Biochemist: The target is Na(+)-translocating NADH-quinone reductase subunit B.

Target sequence: MELKELKQFVANHDNFEIRVITHSGSRFYQVELEDVEGERHMLTQRHKPMLFRSLDDVYLELKRAGIHRAYLVQHVPQDEVIGRDAHYSEPLTSRMPLVF

Starting binder: SDAEIMDLLADLLGARERLRKQIRKIRRIGPGNASKADRRELRRLKRDKRRNIRRTRRYIQRNRVTDQDKLALYNFLAQ

Backbone model:
Amino acid sequence: MELKELKQFVANHDNFEIRVITHSGSRFYQVELEDVEGERHMLTQRHKPMLFRSLDDVYLELKRAGIHRAYLVQHVPQDEVIGRDAHYSEPLTSRMPLVF
Amino acid sequence: SDAEIMDLLADLLGARERLRKQIRKIRRIGPGNASKADRRELRRLKRDKRRNIRRTRRYIQRNRVTDQDKLALYNFLAQ
């Protein structure tokens, strides 16, 4: 989802989730949109993932698009690959609600 | 500079995600059922990922990069 398209999408849709993804040990955030079908779309600018150094910068861009709520999600690489494997403790993906 | 590091991270993330999506598509279809176009795209995305890895390694060799930023970049290099 290109940043320039985000505002129109938000204005025309009621059911979506905004995910602010933090990468543990790293100094950046990314943004994803999850649609009603559960499909996740990275926020992009000029066809590249849009990355942020702070939550405040994320909030500014999301507010400009008419978004005032999101979930903070920690990126866990294992979630992209994993079924139920006995080697893993059940991962607790913490989702912190953000209001801004 | 910080902007250059963020650009490298964005390119690495983008390349990795595009490749992962294509791999999942081919796995879902069945590898023997993948079209010529699907296999061509997979090769293109592998080349794109390798190019971004080389670009990142050169940057780290030629510039002072903080340990925290090296960690972020290396996480994508290791896949």
């Amino acid at each position: 989802m290109e940043l320039k398209e985000l505002k129109q999408f938000v204005a025309n849709h009621d059911n979506f989730e905004i995910r602010v993804i933090t990468h543990s040990g790293s100094r950046f955030y990314q943004v994803e949109l999850e649609d009603v079908e559960g499909e996740r779309h990275m926020l992009t600018q000029r066809h590249k993932p849009m990355l942020f150094r702070s939550l405040d910068d994320v909030y500014l861009e999301l507010k400009r698009a008419g978004i005032h709520r999101a979930y903070l999600v920690q990126h866990v690489p294992q979630d992209e690959v994993i079924g139920r494997d006995a080697h893993y403790s059940e991962p607790l993906t913490s989702r912190m609600p953000l209001v801004f | 500079s910080d902007a250059e590091i963020m650009d490298l991270l964005a390119d690495l993330l983008g390349a990795r995600e595009r490749l992962r999506k294509q791999i999942r598509k081919i796995r879902r279809i069945g590898p023997g059922n993948a079209s010529k176009a699907d296999r061509r795209e997979l090769r293109r995305l592998k080349r794109d990922k390798r190019r971004n890895i080389r670009r990142t390694r050169r940057y780290i060799q030629r510039n002072r990069v903080t340990d925290q930023d090296k960690l972020a970049l290396y996480n994508f290099l290791a896949q």

Structural biologist: All structures and effects on binding here are computational predictions, not measurements.

Biochemist: What do p.Asp2Gln and p.Ala10Ile do in the binder's first helix?

Structural biologist: They are predicted to weaken binding, so the starting design remains the current lead. Neutral Gln2 gives up the salt bridge to target Arg53, and Ile10 meets target Lys48 instead of Leu51. The binder shifts, and its Asp7 and Asp11 lose their bridges to Lys48.

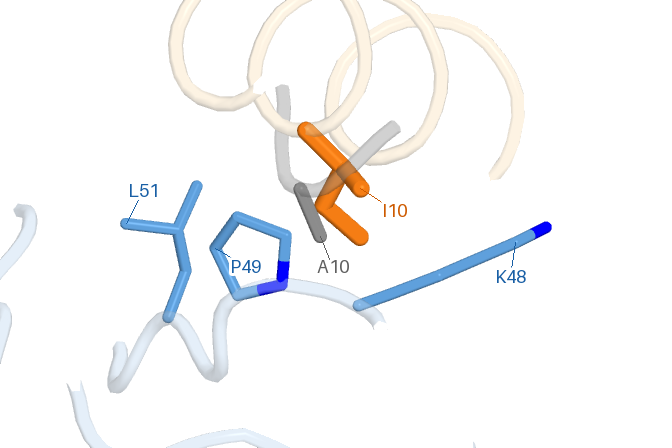
Close-up of p.Ala10Ile (old side chain gray, new orange) with target Lys48, Pro49 and Leu51 (blue). Here and below, any dashes link polar atoms that lie close in one sampled model; the text goes by what most predictions agree on, which may be fewer bonds.

Biochemist: Next, p.Ala10Leu, p.Glu17Gln and p.Leu71Met?

Structural biologist: The calculation strongly disfavors them. The original residues touch target Leu51, Met42 and Gly25, respectively. The variant cannot be placed reliably, so its contacts are unknown.

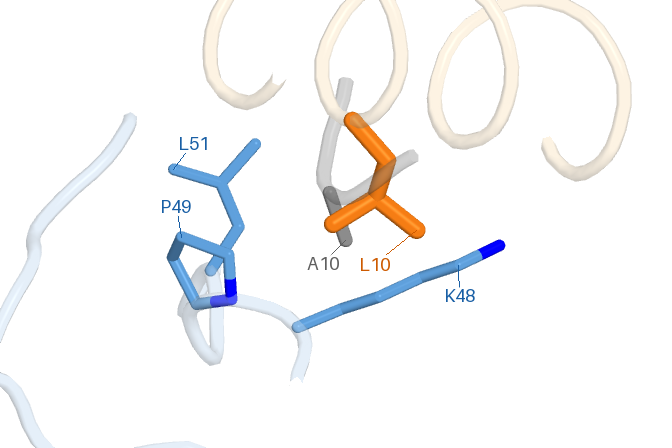
Position of p.Ala10Leu beside target Lys48, Pro49 and Leu51.

Biochemist: And p.Asp2Phe, p.Ile5Tyr and p.Asp69Glu?

Structural biologist: Predicted binding is greatly reduced, with no dependable docking. Binder Asp2 and Asp69 both pair with target Arg53, which Ile5 grazes. Two aromatic rings and one less acid may suit that positive patch poorly.

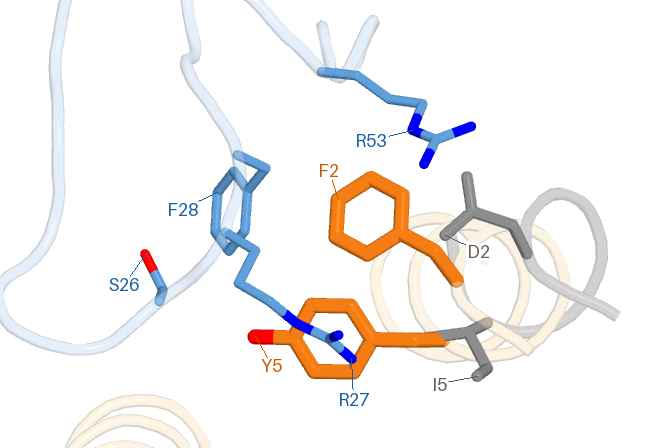
View of p.Asp2Phe and p.Ile5Tyr with target Ser26, Arg27, Phe28 and Arg53.

Biochemist: What about p.Arg28Lys, with p.Ala72Ser and p.Phe76His in the third helix?

Structural biologist: These are predicted to improve binding and become the current lead. Where Ala72 only brushed the target, Ser72 rests against Ser26 and Phe28 and hydrogen-bonds to the Arg27 backbone. His76 trades the old contact with target Phe28 for His23 and a hydrogen bond to Ser26. Polar partners plausibly suit this target loop, though the binder also shifts. Neither Arg nor Lys at binder position 28 makes a lasting contact here.

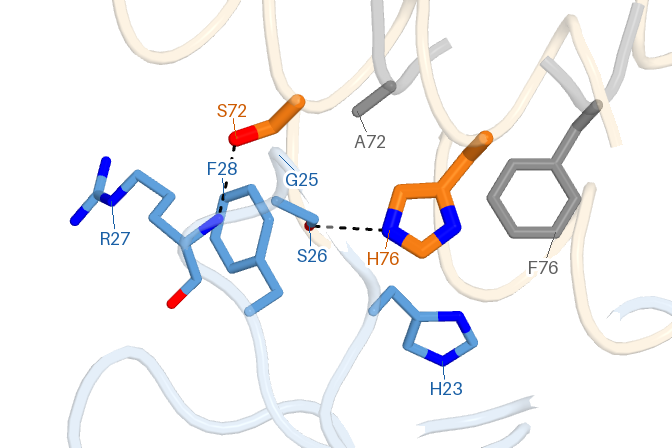
View of p.Ala72Ser and p.Phe76His with target His23, Gly25, Ser26, Arg27 and Phe28.

Biochemist: Then p.Ser72Ile and p.His76Phe?

Structural biologist: They are computed to be highly unfavorable. Ile72 still touches target Ser26, and Phe76 touches His23, but neither side chain can hydrogen-bond. Both new bonds vanish, as does one from binder Asn75 to the target Gly25 backbone, suggesting that nonpolar bulk is no substitute.

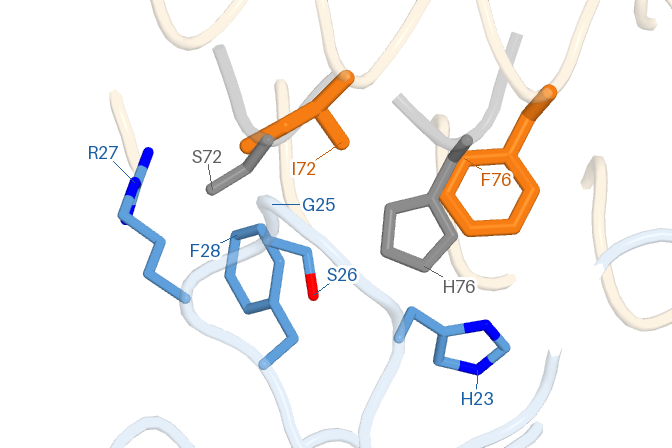
View of p.Ser72Ile and p.His76Phe with target His23, Gly25, Ser26, Arg27 and Phe28.

Biochemist: How do p.Pro31Ala, p.Ser72Ala and p.His76Tyr fare?

Structural biologist: They are predicted to impair binding. Ala72 lacks the hydroxyl that bonded to the target backbone, and Tyr76 only skims target His23, without bonding to Ser26. Ala31, in a binder loop, loses proline's contact with target Ile82.

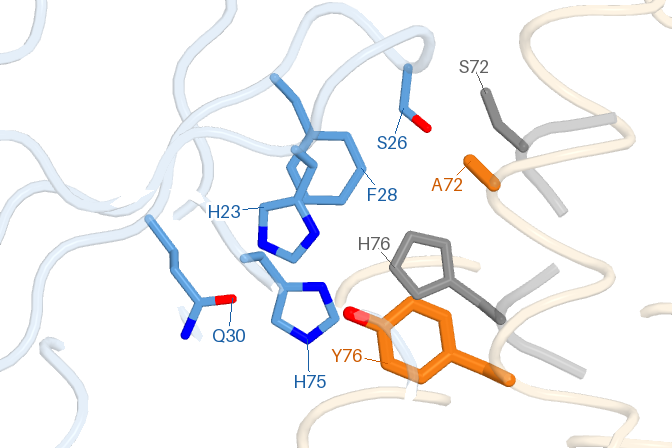
View of p.His76Tyr and p.Ser72Ala with target His23, Ser26, Phe28, Gln30 and His75, the old binder overlaid on the new pose.

Biochemist: What about p.Leu13Gln, p.Glu17Lys and p.Ile26Val?

Structural biologist: Predicted binding falls sharply. The original first-helix residues contact target Gln30, Met42 and Ile82, respectively. Added polarity, reversed charge or lost bulk could each matter, but the variant's placement is too uncertain to tell.

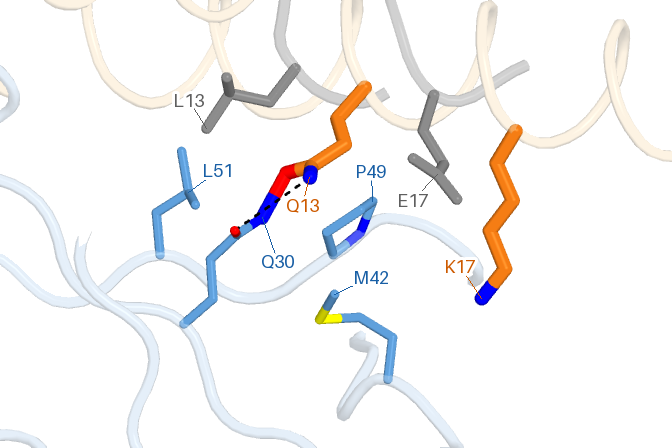
View of p.Leu13Gln and p.Glu17Lys with target Gln30, Met42, Pro49 and Leu51.

Biochemist: And p.Asp7Ser with p.Glu17Asp?

Structural biologist: The calculation disfavors the pair. Ser7 reduces a salt bridge with target Lys48 to a hydrogen bond, while Asp17 stays against target Met42. The binder shifts, loosening its third helix from target Gly25, Ser26 and Phe28.

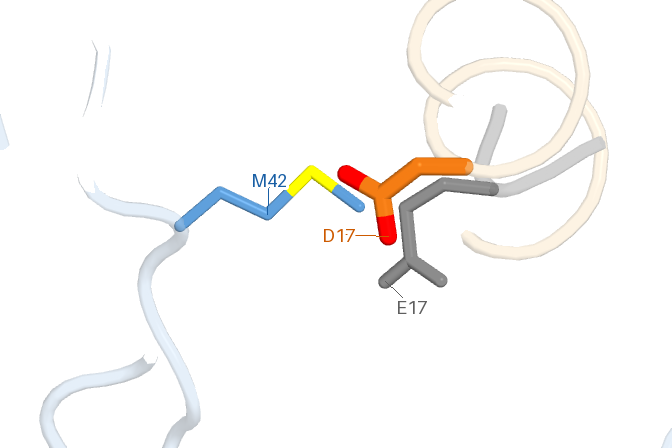
Position of p.Glu17Asp beside target Met42.

Biochemist: Next, p.Glu17Ile, p.Arg24Ala and p.Arg27Leu?

Structural biologist: These are computed to be very unfavorable, and no trustworthy complex emerges. Binder Glu17 lies on target Met42, but the two binder arginines hardly engage the target, so the contacts explain little.

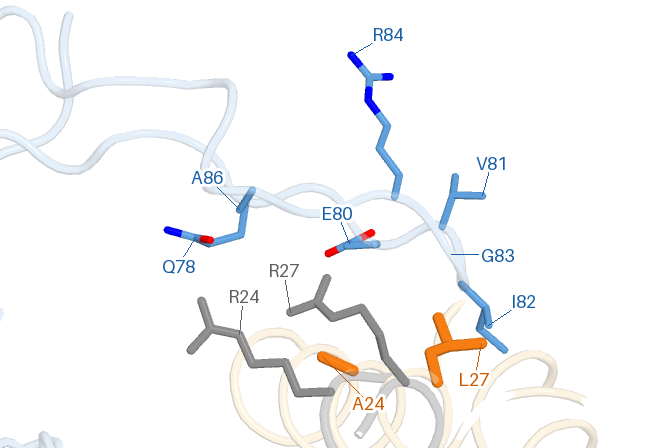
View of p.Arg27Leu and p.Arg24Ala with target Gln78, Glu80, Ile82 and Ala86, the variant overlaid on the earlier pose.

Biochemist: What happens with p.Leu13Phe, p.Arg16Tyr and p.Gln68Ile?

Structural biologist: They are predicted to weaken binding greatly. Binder Leu13 meets target Gln30, Arg16 grazes Glu80, and Gln68 leans on Arg27. With no reliable arrangement for the variant, no single replacement can be blamed.

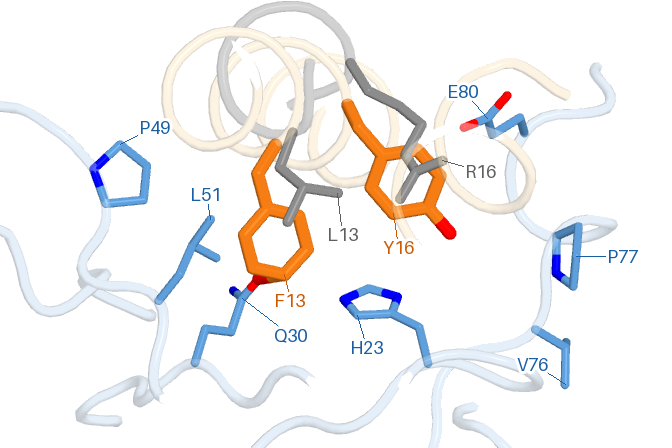
View of p.Leu13Phe and p.Arg16Tyr with target His23, Gln30, Pro49, Leu51 and Glu80.

Biochemist: And p.Lys49His in the second helix, with p.Asn75Ala?

Structural biologist: Predicted binding is essentially unchanged, and neither is kept. His49 loses the salt bridge to target Glu80. Ala75 gives up a hydrogen bond to the target Gly25 backbone but nestles against both Gly25 and Ser26. A new bridge from binder Arg27 to target Asp85 may offset the losses.

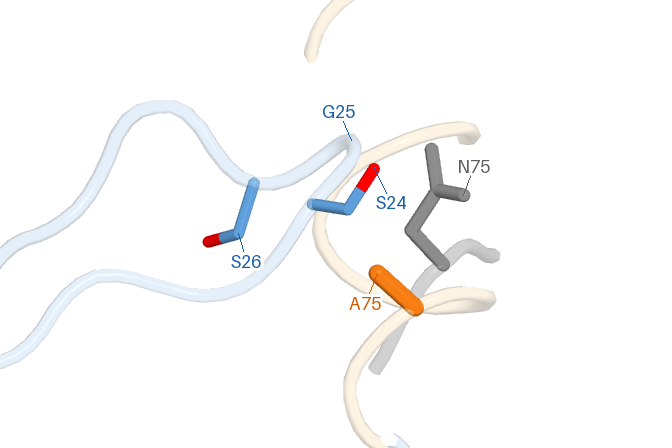
Position of p.Asn75Ala beside target Ser24, Gly25 and Ser26.

Biochemist: How about p.Ala10Phe, p.Arg24Thr and p.His76Leu?

Structural biologist: They are heavily disfavored by the calculation, leaving the docking unresolved. Leu76 cannot make histidine's bond to target Ser26, and Phe10 may crowd target Lys48, Pro49 and Leu51, which alanine just reaches. Binder Arg24 has no persistent contact to lose.

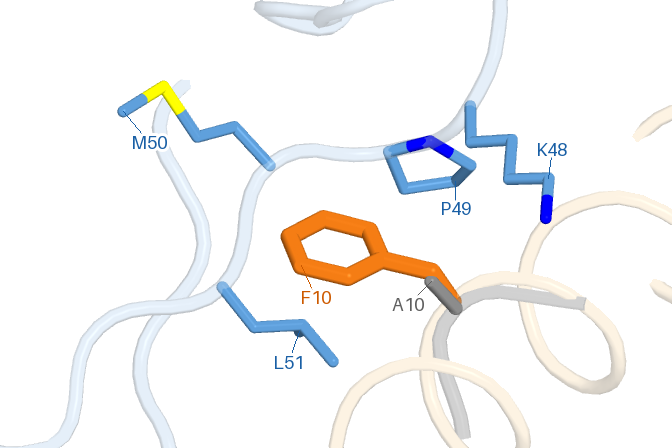
View of p.Ala10Phe with target Lys48, Pro49, Met50 and Leu51, the variant overlaid on the earlier pose.

Biochemist: Then p.Met6Ile, p.Glu17Leu and p.Ile26Ala?

Structural biologist: Predicted binding is much reduced, again without a credible placement. Flexible binder Met6 spans target Phe28, Leu51 and Arg53, where branched isoleucine may fit poorly. The other replacements alter residues touching target Met42 and Ile82.

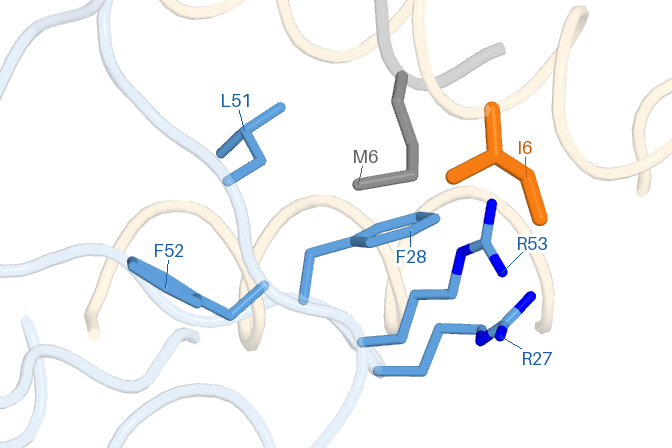
View of p.Met6Ile with target Arg27, Phe28, Leu51, Phe52 and Arg53, the variant overlaid on the earlier pose.

Biochemist: What do p.Asp2Glu and p.Asn75Ala do?

Structural biologist: They are predicted to strengthen binding, giving a new current lead. Glu2 keeps aspartate's bridges to target Arg27 and Arg53, perhaps reaching them more comfortably. Ala75 again exchanges a hydrogen bond for a snug fit against target Gly25 and Ser26. Neither is tested alone, so credit stays with the pair.

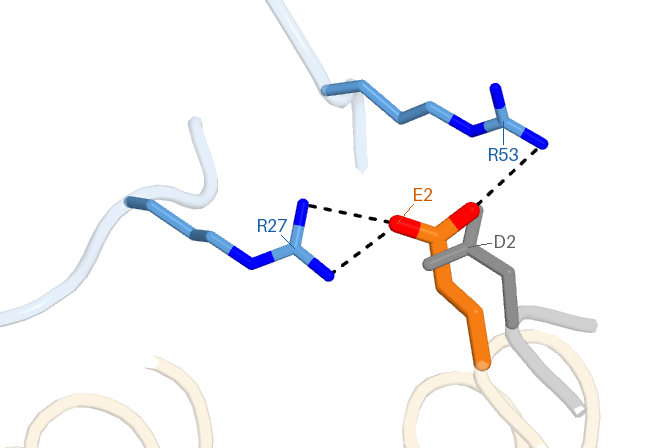
Position of p.Asp2Glu beside target Arg27 and Arg53.

Biochemist: Next, p.Glu2Asp, p.Arg62Lys and p.His76Ser?

Structural biologist: These are predicted to impair binding severely. Asp2 bridges only to target Arg53, and little Ser76 leaves target His23 and Ser26. The binder shifts, and its Ile5 and Met6 come off target Phe28. Binder position 62 stays clear of the target.

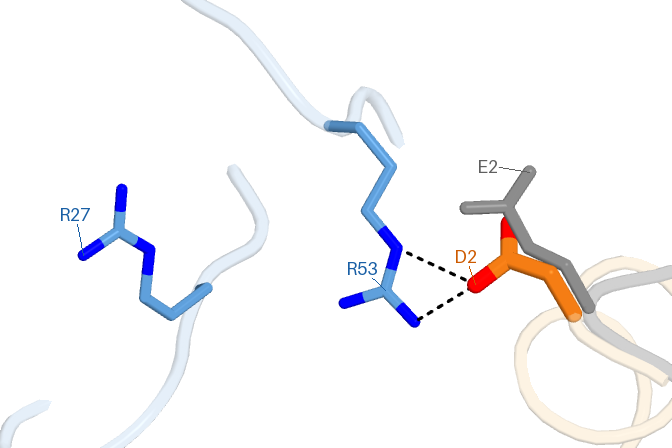
Position of p.Glu2Asp beside target Arg27 and Arg53.

Biochemist: And p.Leu9Met with p.Ala75Phe?

Structural biologist: The pair is computed to be strongly unfavorable. Binder Leu9 sits on target Phe28 and Leu51, and Ala75 lies close against Gly25 and Ser26. A ring may not fit there, though the modelled complex is too uncertain to show it.

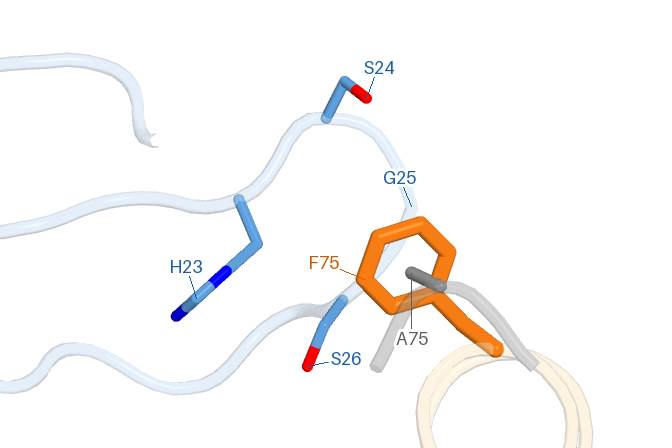
Position of p.Ala75Phe beside target His23, Ser24, Gly25 and Ser26.

Biochemist: What about p.Glu17Arg and p.Leu42Ala?

Structural biologist: Predicted binding drops steeply. Arg17 scarcely reaches target Met42, and its charge may sit badly near target Arg40. Ala42, in the second helix, loses leucine's hydrophobic contact with target Ile82. A bridge from binder Arg24 to target Glu39 also goes.

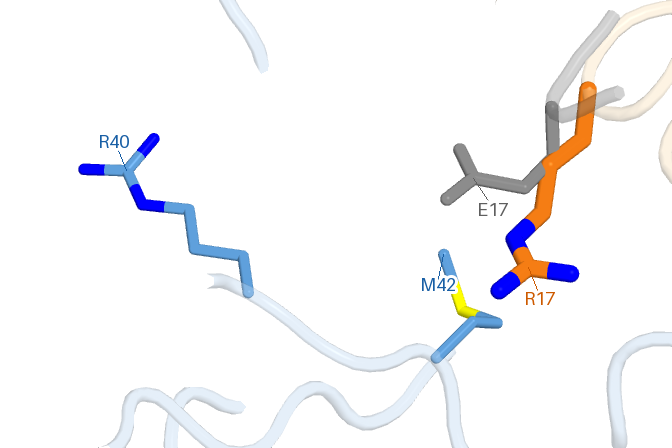
Position of p.Glu17Arg beside target Arg40 and Met42.

Biochemist: How do p.Arg16Tyr, p.Glu17Asp and p.Ile23Val fare?

Structural biologist: They are favored by the calculation and become the current lead. Val23 moves from target Glu80 and Ile82 to Ala86, Asp17 keeps the charge and the contact with target Met42, and Tyr16 finds no regular partner. The contacts don't clearly explain the gain, and both Tyr16 and Asp17 also appear in disfavored rounds.

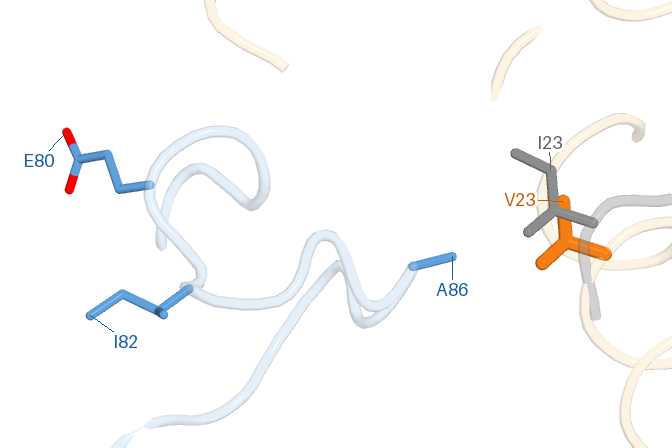
Position of p.Ile23Val beside target Glu80, Ile82 and Ala86.

Biochemist: And p.Glu2Asp, p.Tyr16Lys and p.His76Ser?

Structural biologist: They are predicted to weaken binding markedly. Asp2 again misses target Arg27, while Ser76 loses target His23 and Ser26 and merely brushes Phe28. Lys16 makes no lasting contact. As the binder shifts, its Leu9 leaves target Leu51.

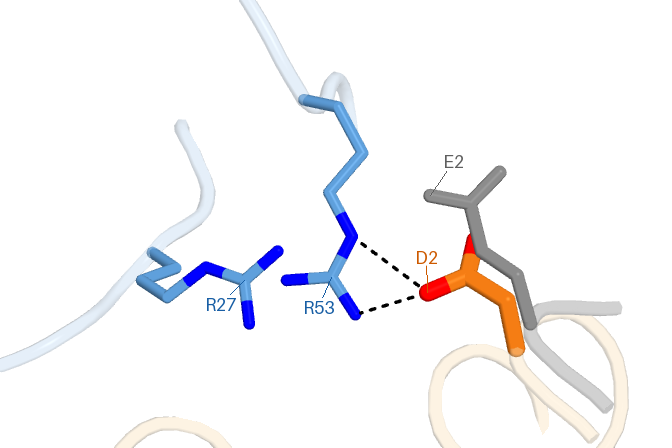
Position of p.Glu2Asp beside target Arg27 and Arg53.

Biochemist: Which design is best overall?

Structural biologist: The one carrying p.Asp2Glu, p.Arg16Tyr, p.Glu17Asp, p.Ile23Val, p.Arg28Lys, p.Ala72Ser, p.Asn75Ala and p.Phe76His. Its interface is confidently modelled, and predicted binding is far better than at the start.

Final binder: SEAEIMDLLADLLGAYDRLRKQVRKIRKIGPGNASKADRRELRRLKRDKRRNIRRTRRYIQRNRVTDQDKLSLYAHLAQ

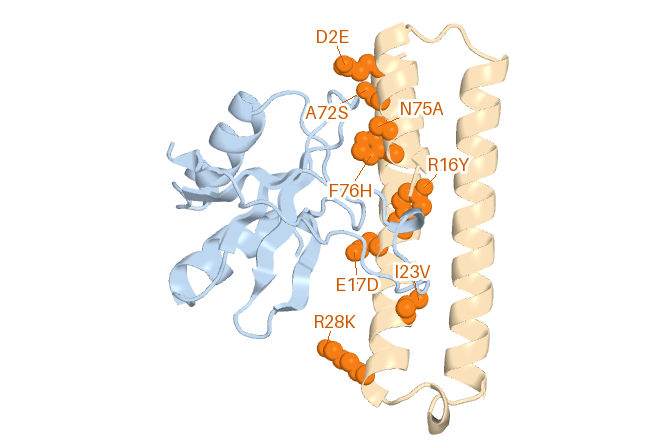
The final complex, target pale blue and binder pale orange, with side chains that differ from the start as orange spheres.

Biochemist: So what does this target want?

Structural biologist: The predictions favor hydrophobic binder residues, Ile5, Met6 and Leu9, over target Phe28 and Leu51, with Leu13 beside Gln30 and Pro49. Charges surround that patch: binder Glu2 pairs with target Arg27 and Arg53, Asp69 with Arg27, Asp11 with Lys48, and Arg24 and Lys28 with Glu39. Along the target loop from His23 to Phe28, they favor hydrogen-bonding Ser72 and His76, with small Ala75 between them. An acid at binder position 17 fares best beside target Met42.

Variants that enlarge binder Ala10, remove the acid at 2 or 17, or replace Ser72 or His76 are all disfavored. Since every round combines replacements, these preferences remain inferences.